# Side-chain changes in a minibinder against gluconokinase

The target is gluconokinase: MQHLVVMGVSGSGKTTVALLLAERLGWTFAEADDFHPEANVALMAAGTPLTDEDRAPWLASIAHWVSQRDAEGVSTVLTCSALRRAYRDVLRGGGGRVRFVHLAGDPEVIATRMAARTDHFMPPSLLPSQLATLEPLEDDEDGVVVPIGAPPAQVVDDALRALGLAADR

The starting binder is: QEDEEEEFVRTYLEFKKRFKEEARKSSPASIQEVAARAIRKFREENGPFSERLTRILAGMAEAIIYALQ

The two are predicted to dock like this:
């Protein structure tokens, strides 16, 4: 079984790309942010950055969920910022083949995407902190870097090609 | 096409918002029934959608149920 983690900073298009990947592959879909315990949600709503101690149980629950899907013979696509190698290592420990899809883009392109949102803007103050936190995928990590400048359908095609995966029919 | 993709994403986001509100009010024992009911009601209000979108909505609902345990 394979498990894709679509990663990147806020505004990189993780949800859209991951949804379209899951749809084309016929795989189960989830978002890591839905796994946060209530305490973490309160901290983030108050604008307080999470510590690694706050993240540990959150990342562990995601890894466990992946492990259960893997044992059931179910492949998955997840969204998760996964900005640091240590977080990716936890997610990878869930079992099966966990692969990262880093949606990478020019900060200006990402900022423009955030500004174009019609019903709610992501706070611009989050982007510099996330870019400073981001540790690019390392050579020994199973993953691909996919540029985000193209329309979502093209980004999905590029991701599938880079991963060596074919759309389910 | 881009319109179909935008509608797909919008439909997902709307359903997720509604389901998360319902899930917070439910016990873990009843939440799978809550998910099934939410999908049926959402389909009735928004028209039929593809089997793939239905699967994605069901899987997302189950992941949220899992996270609430």
């Amino acid at each position: 079984m394979q498990h894709l983690v679509v990663m990147g900073v806020s505004g990189s298009g993780k949800t859209t790309v991951a949804l379209l990947l899951a749809e084309r592959l016929g795989w189960t879909f989830a978002e890591a942010d839905d796994f946060h315990p209530e305490a973490n949600v309160a901290l983030m709503a108050a604008g307080t950055p999470l510590t690694d101690e706050d993240r540990a149980p959150w990342l562990a629950s995601i890894a466990h969920w992946v492990s259960q899907r893997d044992a059931e013979g179910v492949s998955t696509v997840l969204t998760c910022s996964a900005l640091r190698r240590a977080y990716r290592d936890v997610l990878r420990g869930g079992g099966g083949r966990v692969r990262f899809v880093h949606l990478a883009g020019d900060p200006e392109v990402i900022a423009t995407r955030m500004a174009a949102r019609t019903d709610h803007f992501m706070p611009p103050s989050l982007l510099p902190s996330q870019l400073a936190t981001l540790e690019p995928l390392e050579d020994d990590e199973d993953g691909v870097v996919v540029p985000i400048g193209a329309p979502p359908a093209q980004v999905v095609d590029d991701a599938l090609r880079a991963l060596g995966l074919a759309a389910d029919r | 096409q881009e319109d179909e993709e935008e509608e797909f994403v919008r439909t997902y986001l709307e359903f997720k918002k509604r389901f998360k509100e319902e899930a917070r009010k439910s016990s873990p024992a009843s939440i799978q029934e809550v998910a099934a009911r939410a999908i049926r009601k959402f389909r009735e209000e928004n028209g039929p959608f593809s089997e793939r979108l239905t699967r994605i909505l069901a899987g997302m609902a189950e992941a949220i149920i899992y996270a609430l345990q």

Structures and effects on binding are computed predictions, presumably reasonable guesses, and none has been measured.

## Step 1: E5F and I56Y

With E5F and I56Y, the binder comes out far behind the starting design in the prediction. Originally, E5 rests against the target's L20, and I56 against its A22, E23 and F29. The variant cannot be placed reliably, so its contacts offer no explanation. The starting design remains the current lead.

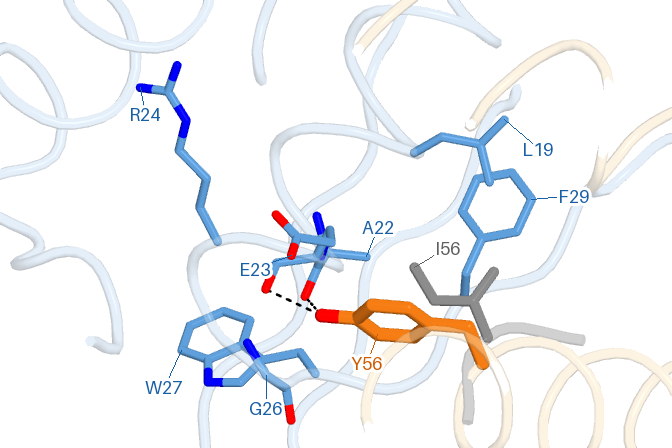
I56Y is shown near target A22, E23 and F29, with the old side chain gray, the new one orange and target residues blue. The close-ups each come from a single predicted structure, whose polar contacts are dashed; the text follows the consensus of the predictions, so the two can differ.

## Step 2: R55K and I56K

The pair R55K and I56K underperforms in silico and is dropped. In the binder's third helix, R55 only grazes target G26, and K55 finds no lasting partner. K56 keeps target A22 but loses E23 and F29, suggesting that a flexible, charged chain covers this patch less well than isoleucine.

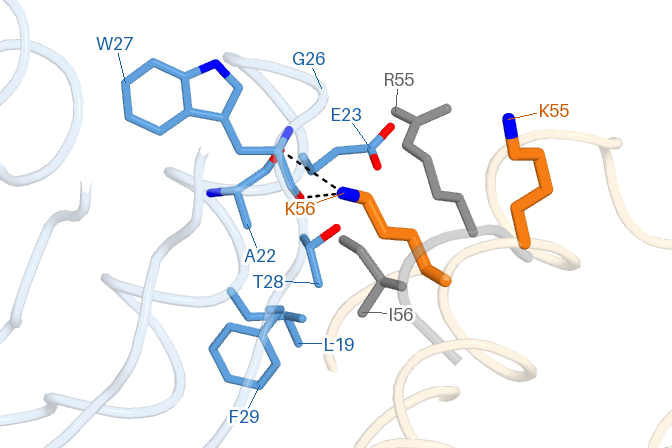
I56K and R55K are shown with target A22, E23, G26 and F29.

## Step 3: E5D and Y66W

The modelled interface improves with E5D and Y66W, and both enter the current lead. In the first helix, D5 keeps target L20 and adds a salt bridge to R24. In the third, W66 meets target F35, H64, W65 and Q68 as tyrosine did, and also reaches S61; it keeps the hydrogen bond to Q68 but loses that to H64. Binder R52 also gains a salt bridge to target E23. The new charge pairs, the broader ring or both may be responsible.

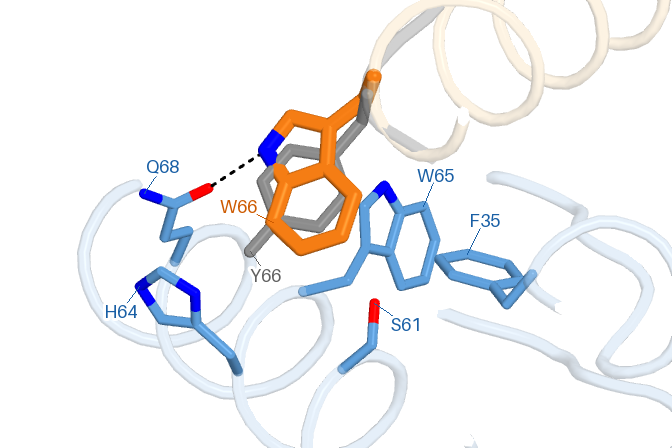
Y66W is shown among target F35, S61, H64, W65 and Q68.

## Step 4: D5E and A67L

Together, D5E and A67L are predicted to be very harmful. Glutamate still touches target L20 but misses the salt bridge to R24, so length seems to matter as well as charge. L67 extends beyond target F35 to D34, while binder I64 loses D34 and binder R52 loses its bonds to target D168. Neither change is kept.

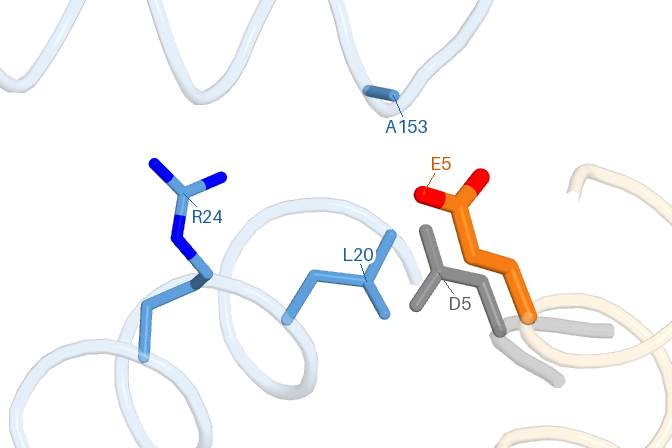
D5E is shown beside target L20, R24 and A153.

## Step 5: F8M and N46Y

A design carrying F8M and N46Y is expected to be a much stronger binder, and it becomes the current lead. F8 in the first helix lies against target L19 and E23, whereas M8 retains only E23. Position 46, in the second helix, has no persistent target contact before or after. The contacts do not explain the gain, and neither change can be credited alone.

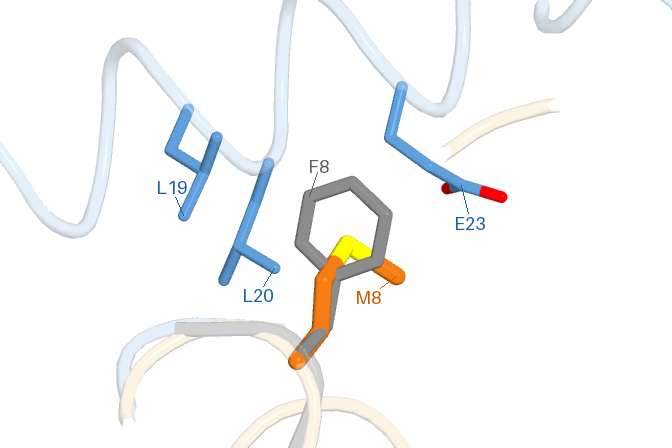
F8M is shown with target L19, L20 and E23.

## Step 6: E7R and G59S

E7R with G59S comes out behind the current lead in the prediction. Neither residue at position 7 engages the target steadily. G59 brushes target T28 and F29, and serine adds a hydrogen bond to the F29 backbone. That bond may not repay the cost of stripping water from a hydroxyl, though the charge reversal could also be responsible.

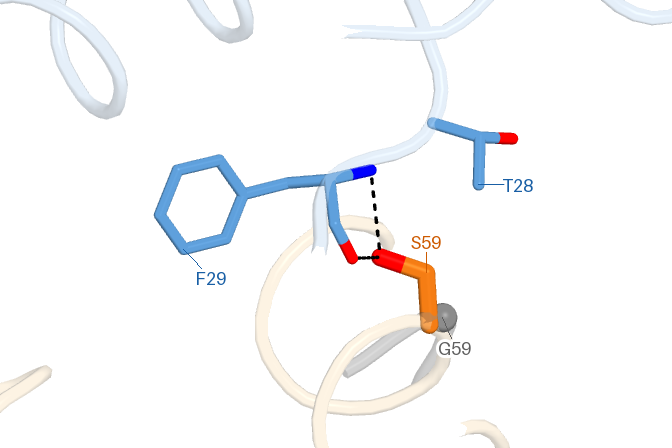
G59S is shown next to target T28 and F29.

## Step 7: R55G and G59S

When R55G accompanies G59S, the modelled interface deteriorates sharply. S59 again bonds to the backbone of target F29 and also leans on T28, but the salt bridges from binder D5 to target R24 and from binder R52 to target D168 disappear. Position 55 has no stable target partner either way, so glycine may act by loosening the third helix.

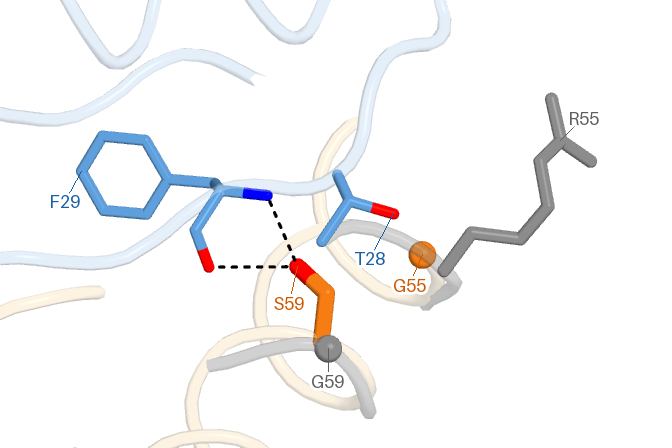
G59S and R55G are shown with target T28 and F29.

## Step 8: R52F and A67S

The combination of R52F and A67S greatly underperforms in silico. Binder R52 donates hydrogen bonds to the backbone of target E23, R24 and D168, and pairs with the charge of D168. Phenylalanine can do neither and simply lies against A22 and E23. S67 keeps target F35 and adds a bond to the D34 backbone, but the binder shifts and its D5 loses the bridge to target R24.

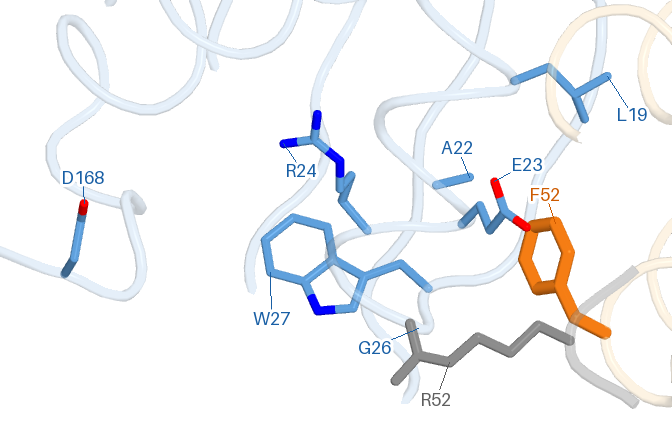
R52F is shown near target A22, E23, R24 and D168.

## Step 9: R52F and A63S

Paired with A63S, R52F is expected to give a much weaker binder. F52 again trades arginine's polar network for contact with target A22 and E23, while binder position 63 moves from target W65 to F35. As before, binder D5 loses its salt bridge and I56 loses target L19 and A22. The repetition points to R52F without isolating it.

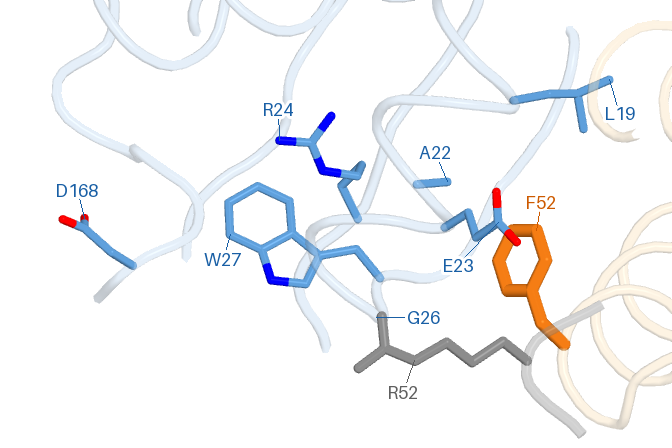
R52F is shown with target L19, A22, E23 and D168.

## Step 10: K25L and M60E

K25L and M60E put the design far behind in the prediction. K25, in a binder loop, forms a salt bridge with target E38 that leucine cannot replace. M60 only skims target F29, whereas E60 brings a negative charge close to target E31 and D34. Both changes plausibly spoil the match to this acidic surface.

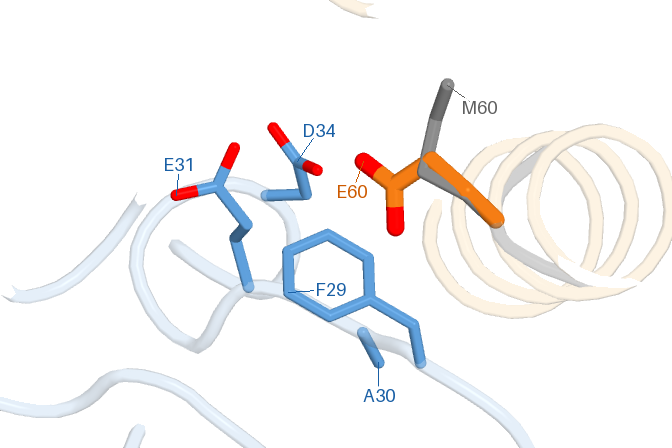
M60E is shown beside target F29, E31 and D34.

## Step 11: R18E and I56V

The changes R18E and I56V are predicted to be strongly harmful together. Binder position 18 makes no sustained target contact in either form. I56 spans target L19, A22, E23 and F29, while valine, one carbon smaller, reaches only F29. Poorer filling of the patch is one possible cause, and an indirect effect of the charge reversal is another.

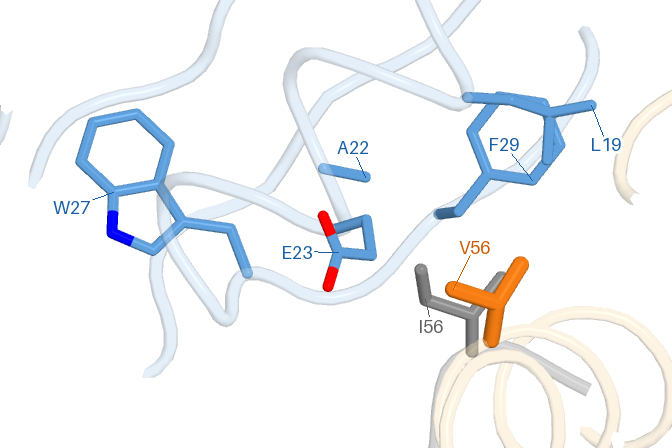
I56V is shown among target L19, A22, E23 and F29.

## Step 12: Y12F and R52H

The modelled interface deteriorates greatly with Y12F and R52H. Without its hydroxyl, binder residue 12 stays against target L19 and F29 but loses T15 and the hydrogen bond to E31. H52 touches target E23 and G26 and still bonds to the E23 backbone. Shorter than arginine and mostly neutral, it gives up the links to R24 and D168.

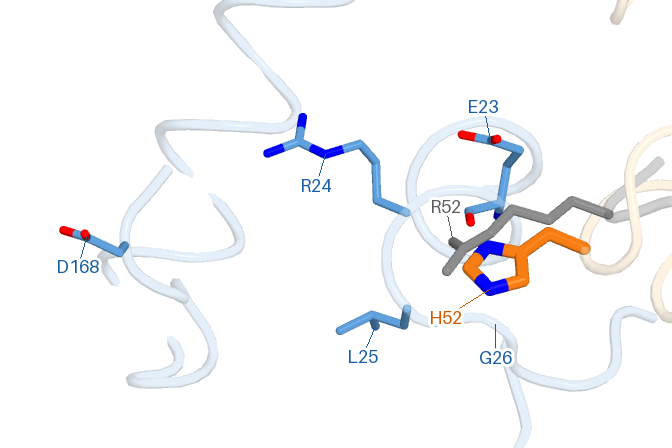
R52H is shown with target E23, R24, G26 and D168.

## Step 13: D5E and R52W

A much weaker binder is expected from D5E and R52W. As in step 4, E5 touches target L20 without bridging to R24. W52 settles against target A22 and E23 with none of arginine's polar bonds, and binder I56 loses those same two residues. The large ring may be displacing its neighbour.

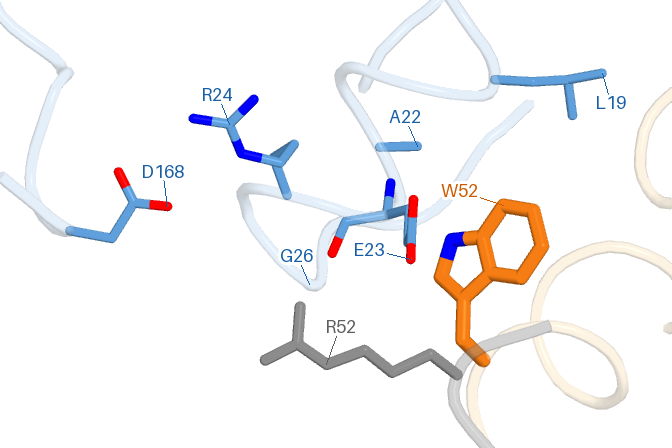
R52W is shown near target A22, E23, R24 and D168.

## Step 14: M8L and I56V

M8L combined with I56V underperforms by a wide margin in silico. L8 touches target L19 as well as E23, and this time V56 retains all of isoleucine's partners. Binder M60 even gains a backbone hydrogen bond to target F29. These contacts leave the result unexplained, although valine is common to this step and step 11.

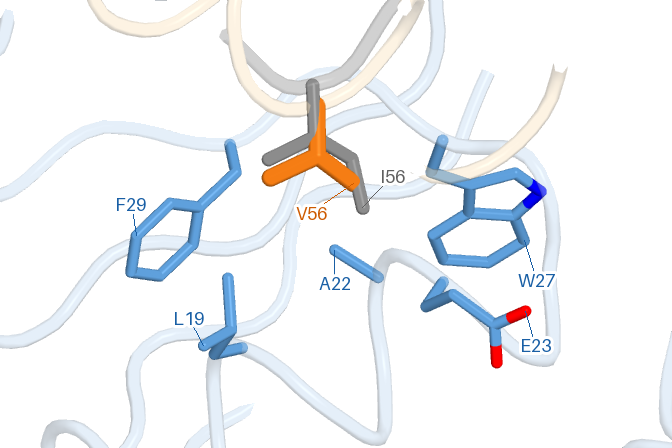
I56V is shown beside target L19, A22, E23 and F29.

## Step 15: I56W and W66T

The prediction places I56W with W66T far behind the current lead. W56 keeps target L19 and E23 but loses A22 and F29, so extra bulk does not extend its coverage. T66 holds only target W65, giving up F35, H64 and the hydrogen bond to Q68. One side chain seems too large for its site and the other too small.

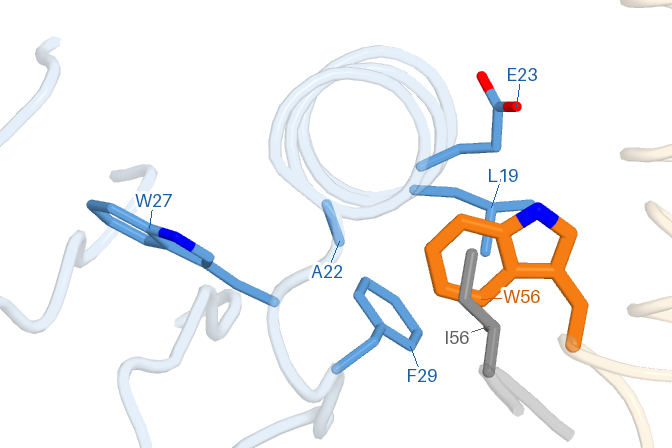
I56W is shown with target L19, A22, E23 and F29.

## Step 16: W66L and A67N

W66L and A67N are jointly predicted to do considerable harm. Leucine keeps no regular hold on target F35, H64, W65 or Q68, suggesting that hydrophobicity alone cannot replace a broad ring able to form a hydrogen bond. N67 stays against target F35 and adds bonds to the backbone of D34 and H36, but these do not rescue the design.

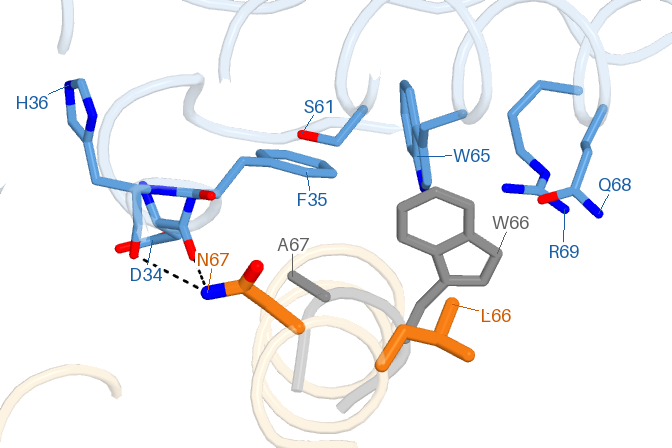
W66L and A67N are shown among target D34, F35, H36, W65 and Q68.

## Step 17: K16H and G59I

After K16H and G59I, the modelled interface is far poorer. Binder K16 forms salt bridges with target E31 and D34, whereas histidine only touches and hydrogen-bonds to D34. I59 presses against target T28 and F29, which glycine scarcely meets, and binder R52 swaps its salt bridge from target D168 to E23. Lost charge and added crowding may both contribute.

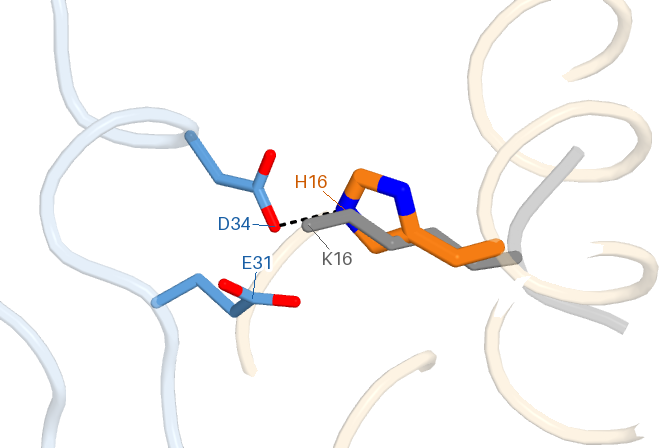
K16H is shown next to target E31 and D34.

## Step 18: D5P and A67G

The variant with D5P and A67G is expected to bind much more weakly. Proline preserves contact with target L20 but cannot pair with R24. Lacking alanine's methyl group, G67 only grazes target D34 and F35, and neighbouring W66 loses its hydrogen bond to target Q68. Both new residues may also destabilize their helices.

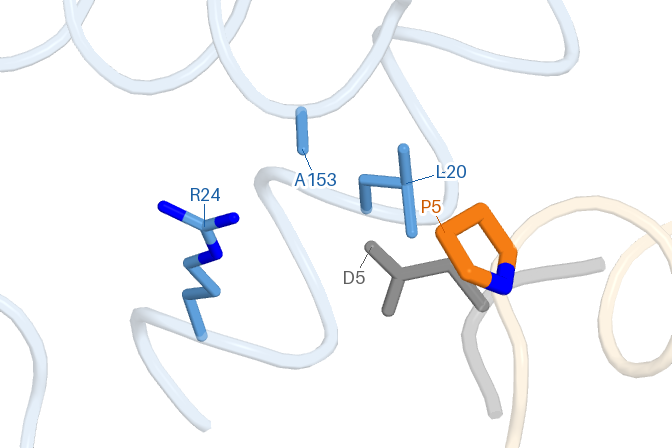
D5P is shown with target L20, R24 and A153.

## Step 19: V9L and R52D

V9L with R52D underperforms in silico. V9 rests on target L19, while leucine merely brushes T15, T16 and L19. D52 loses arginine's network and sets a negative charge beside target E23, although binder R55 gains a bond to the backbone of target A22. The setback is smaller than in the other steps that replace R52, which the contacts do not readily explain.

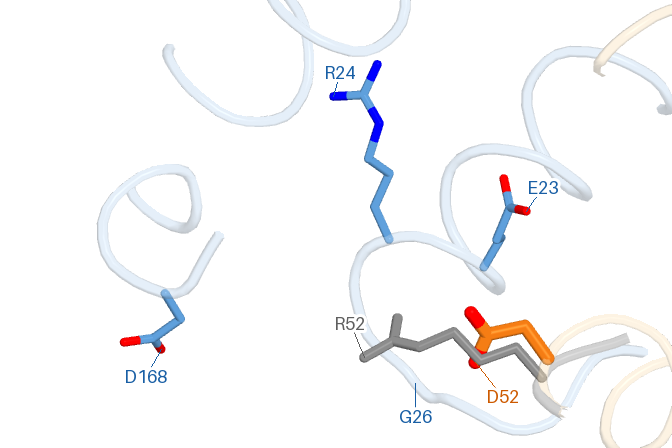
R52D is shown near target E23, R24, G26 and D168.

## The resulting design

The best design overall comes from step 5. It carries E5D, F8M, N46Y and Y66W, has a confidently modelled interface and comes out far ahead of the start in the prediction.

Its sequence is: QEDEDEEMVRTYLEFKKRFKEEARKSSPASIQEVAARAIRKFREEYGPFSERLTRILAGMAEAIIWALQ

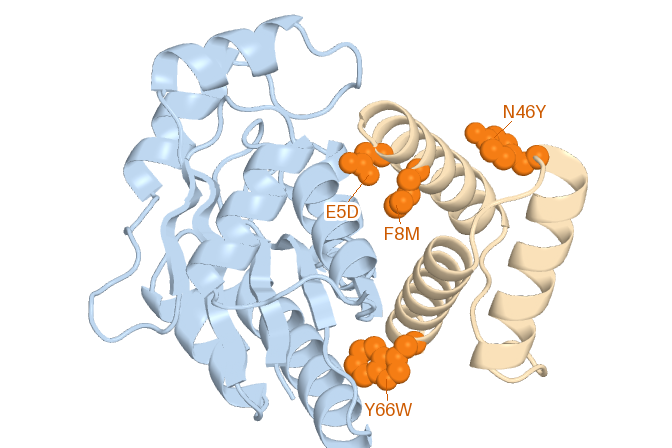
The whole final complex is shown with the target pale blue, the binder pale orange and the side chains that differ from the start as orange spheres.

## What this target wants from a binder

Because changes come in pairs, preferences at single positions are inferences. In the binder's third helix, the predictions favor arginine at 52 for target D168 and the backbone of E23 and R24; isoleucine at 56 for the patch around target L19, A22 and F29; and tryptophan at 66 against target F35, H64, W65 and Q68. The small binder residues G59, A63 and A67 appear best retained.

In the first helix, they favor aspartate at 5 for target R24, tyrosine at 12 for target F29 and E31, and lysine at 16 for target E31 and D34. Binder K20 and K25 extend this charge pairing to target D34 and E38. Binder M8 and Y46 are favored together, for reasons the contacts do not reveal.

The predictions weigh against acids facing the target's acidic residues, rings at 52, charge or altered size at 56, smaller side chains at 66, and new glycines or prolines in the helices. They favor preserving the existing salt bridges and close packing over adding hydrogen bonds to the target's backbone from positions 59 or 67.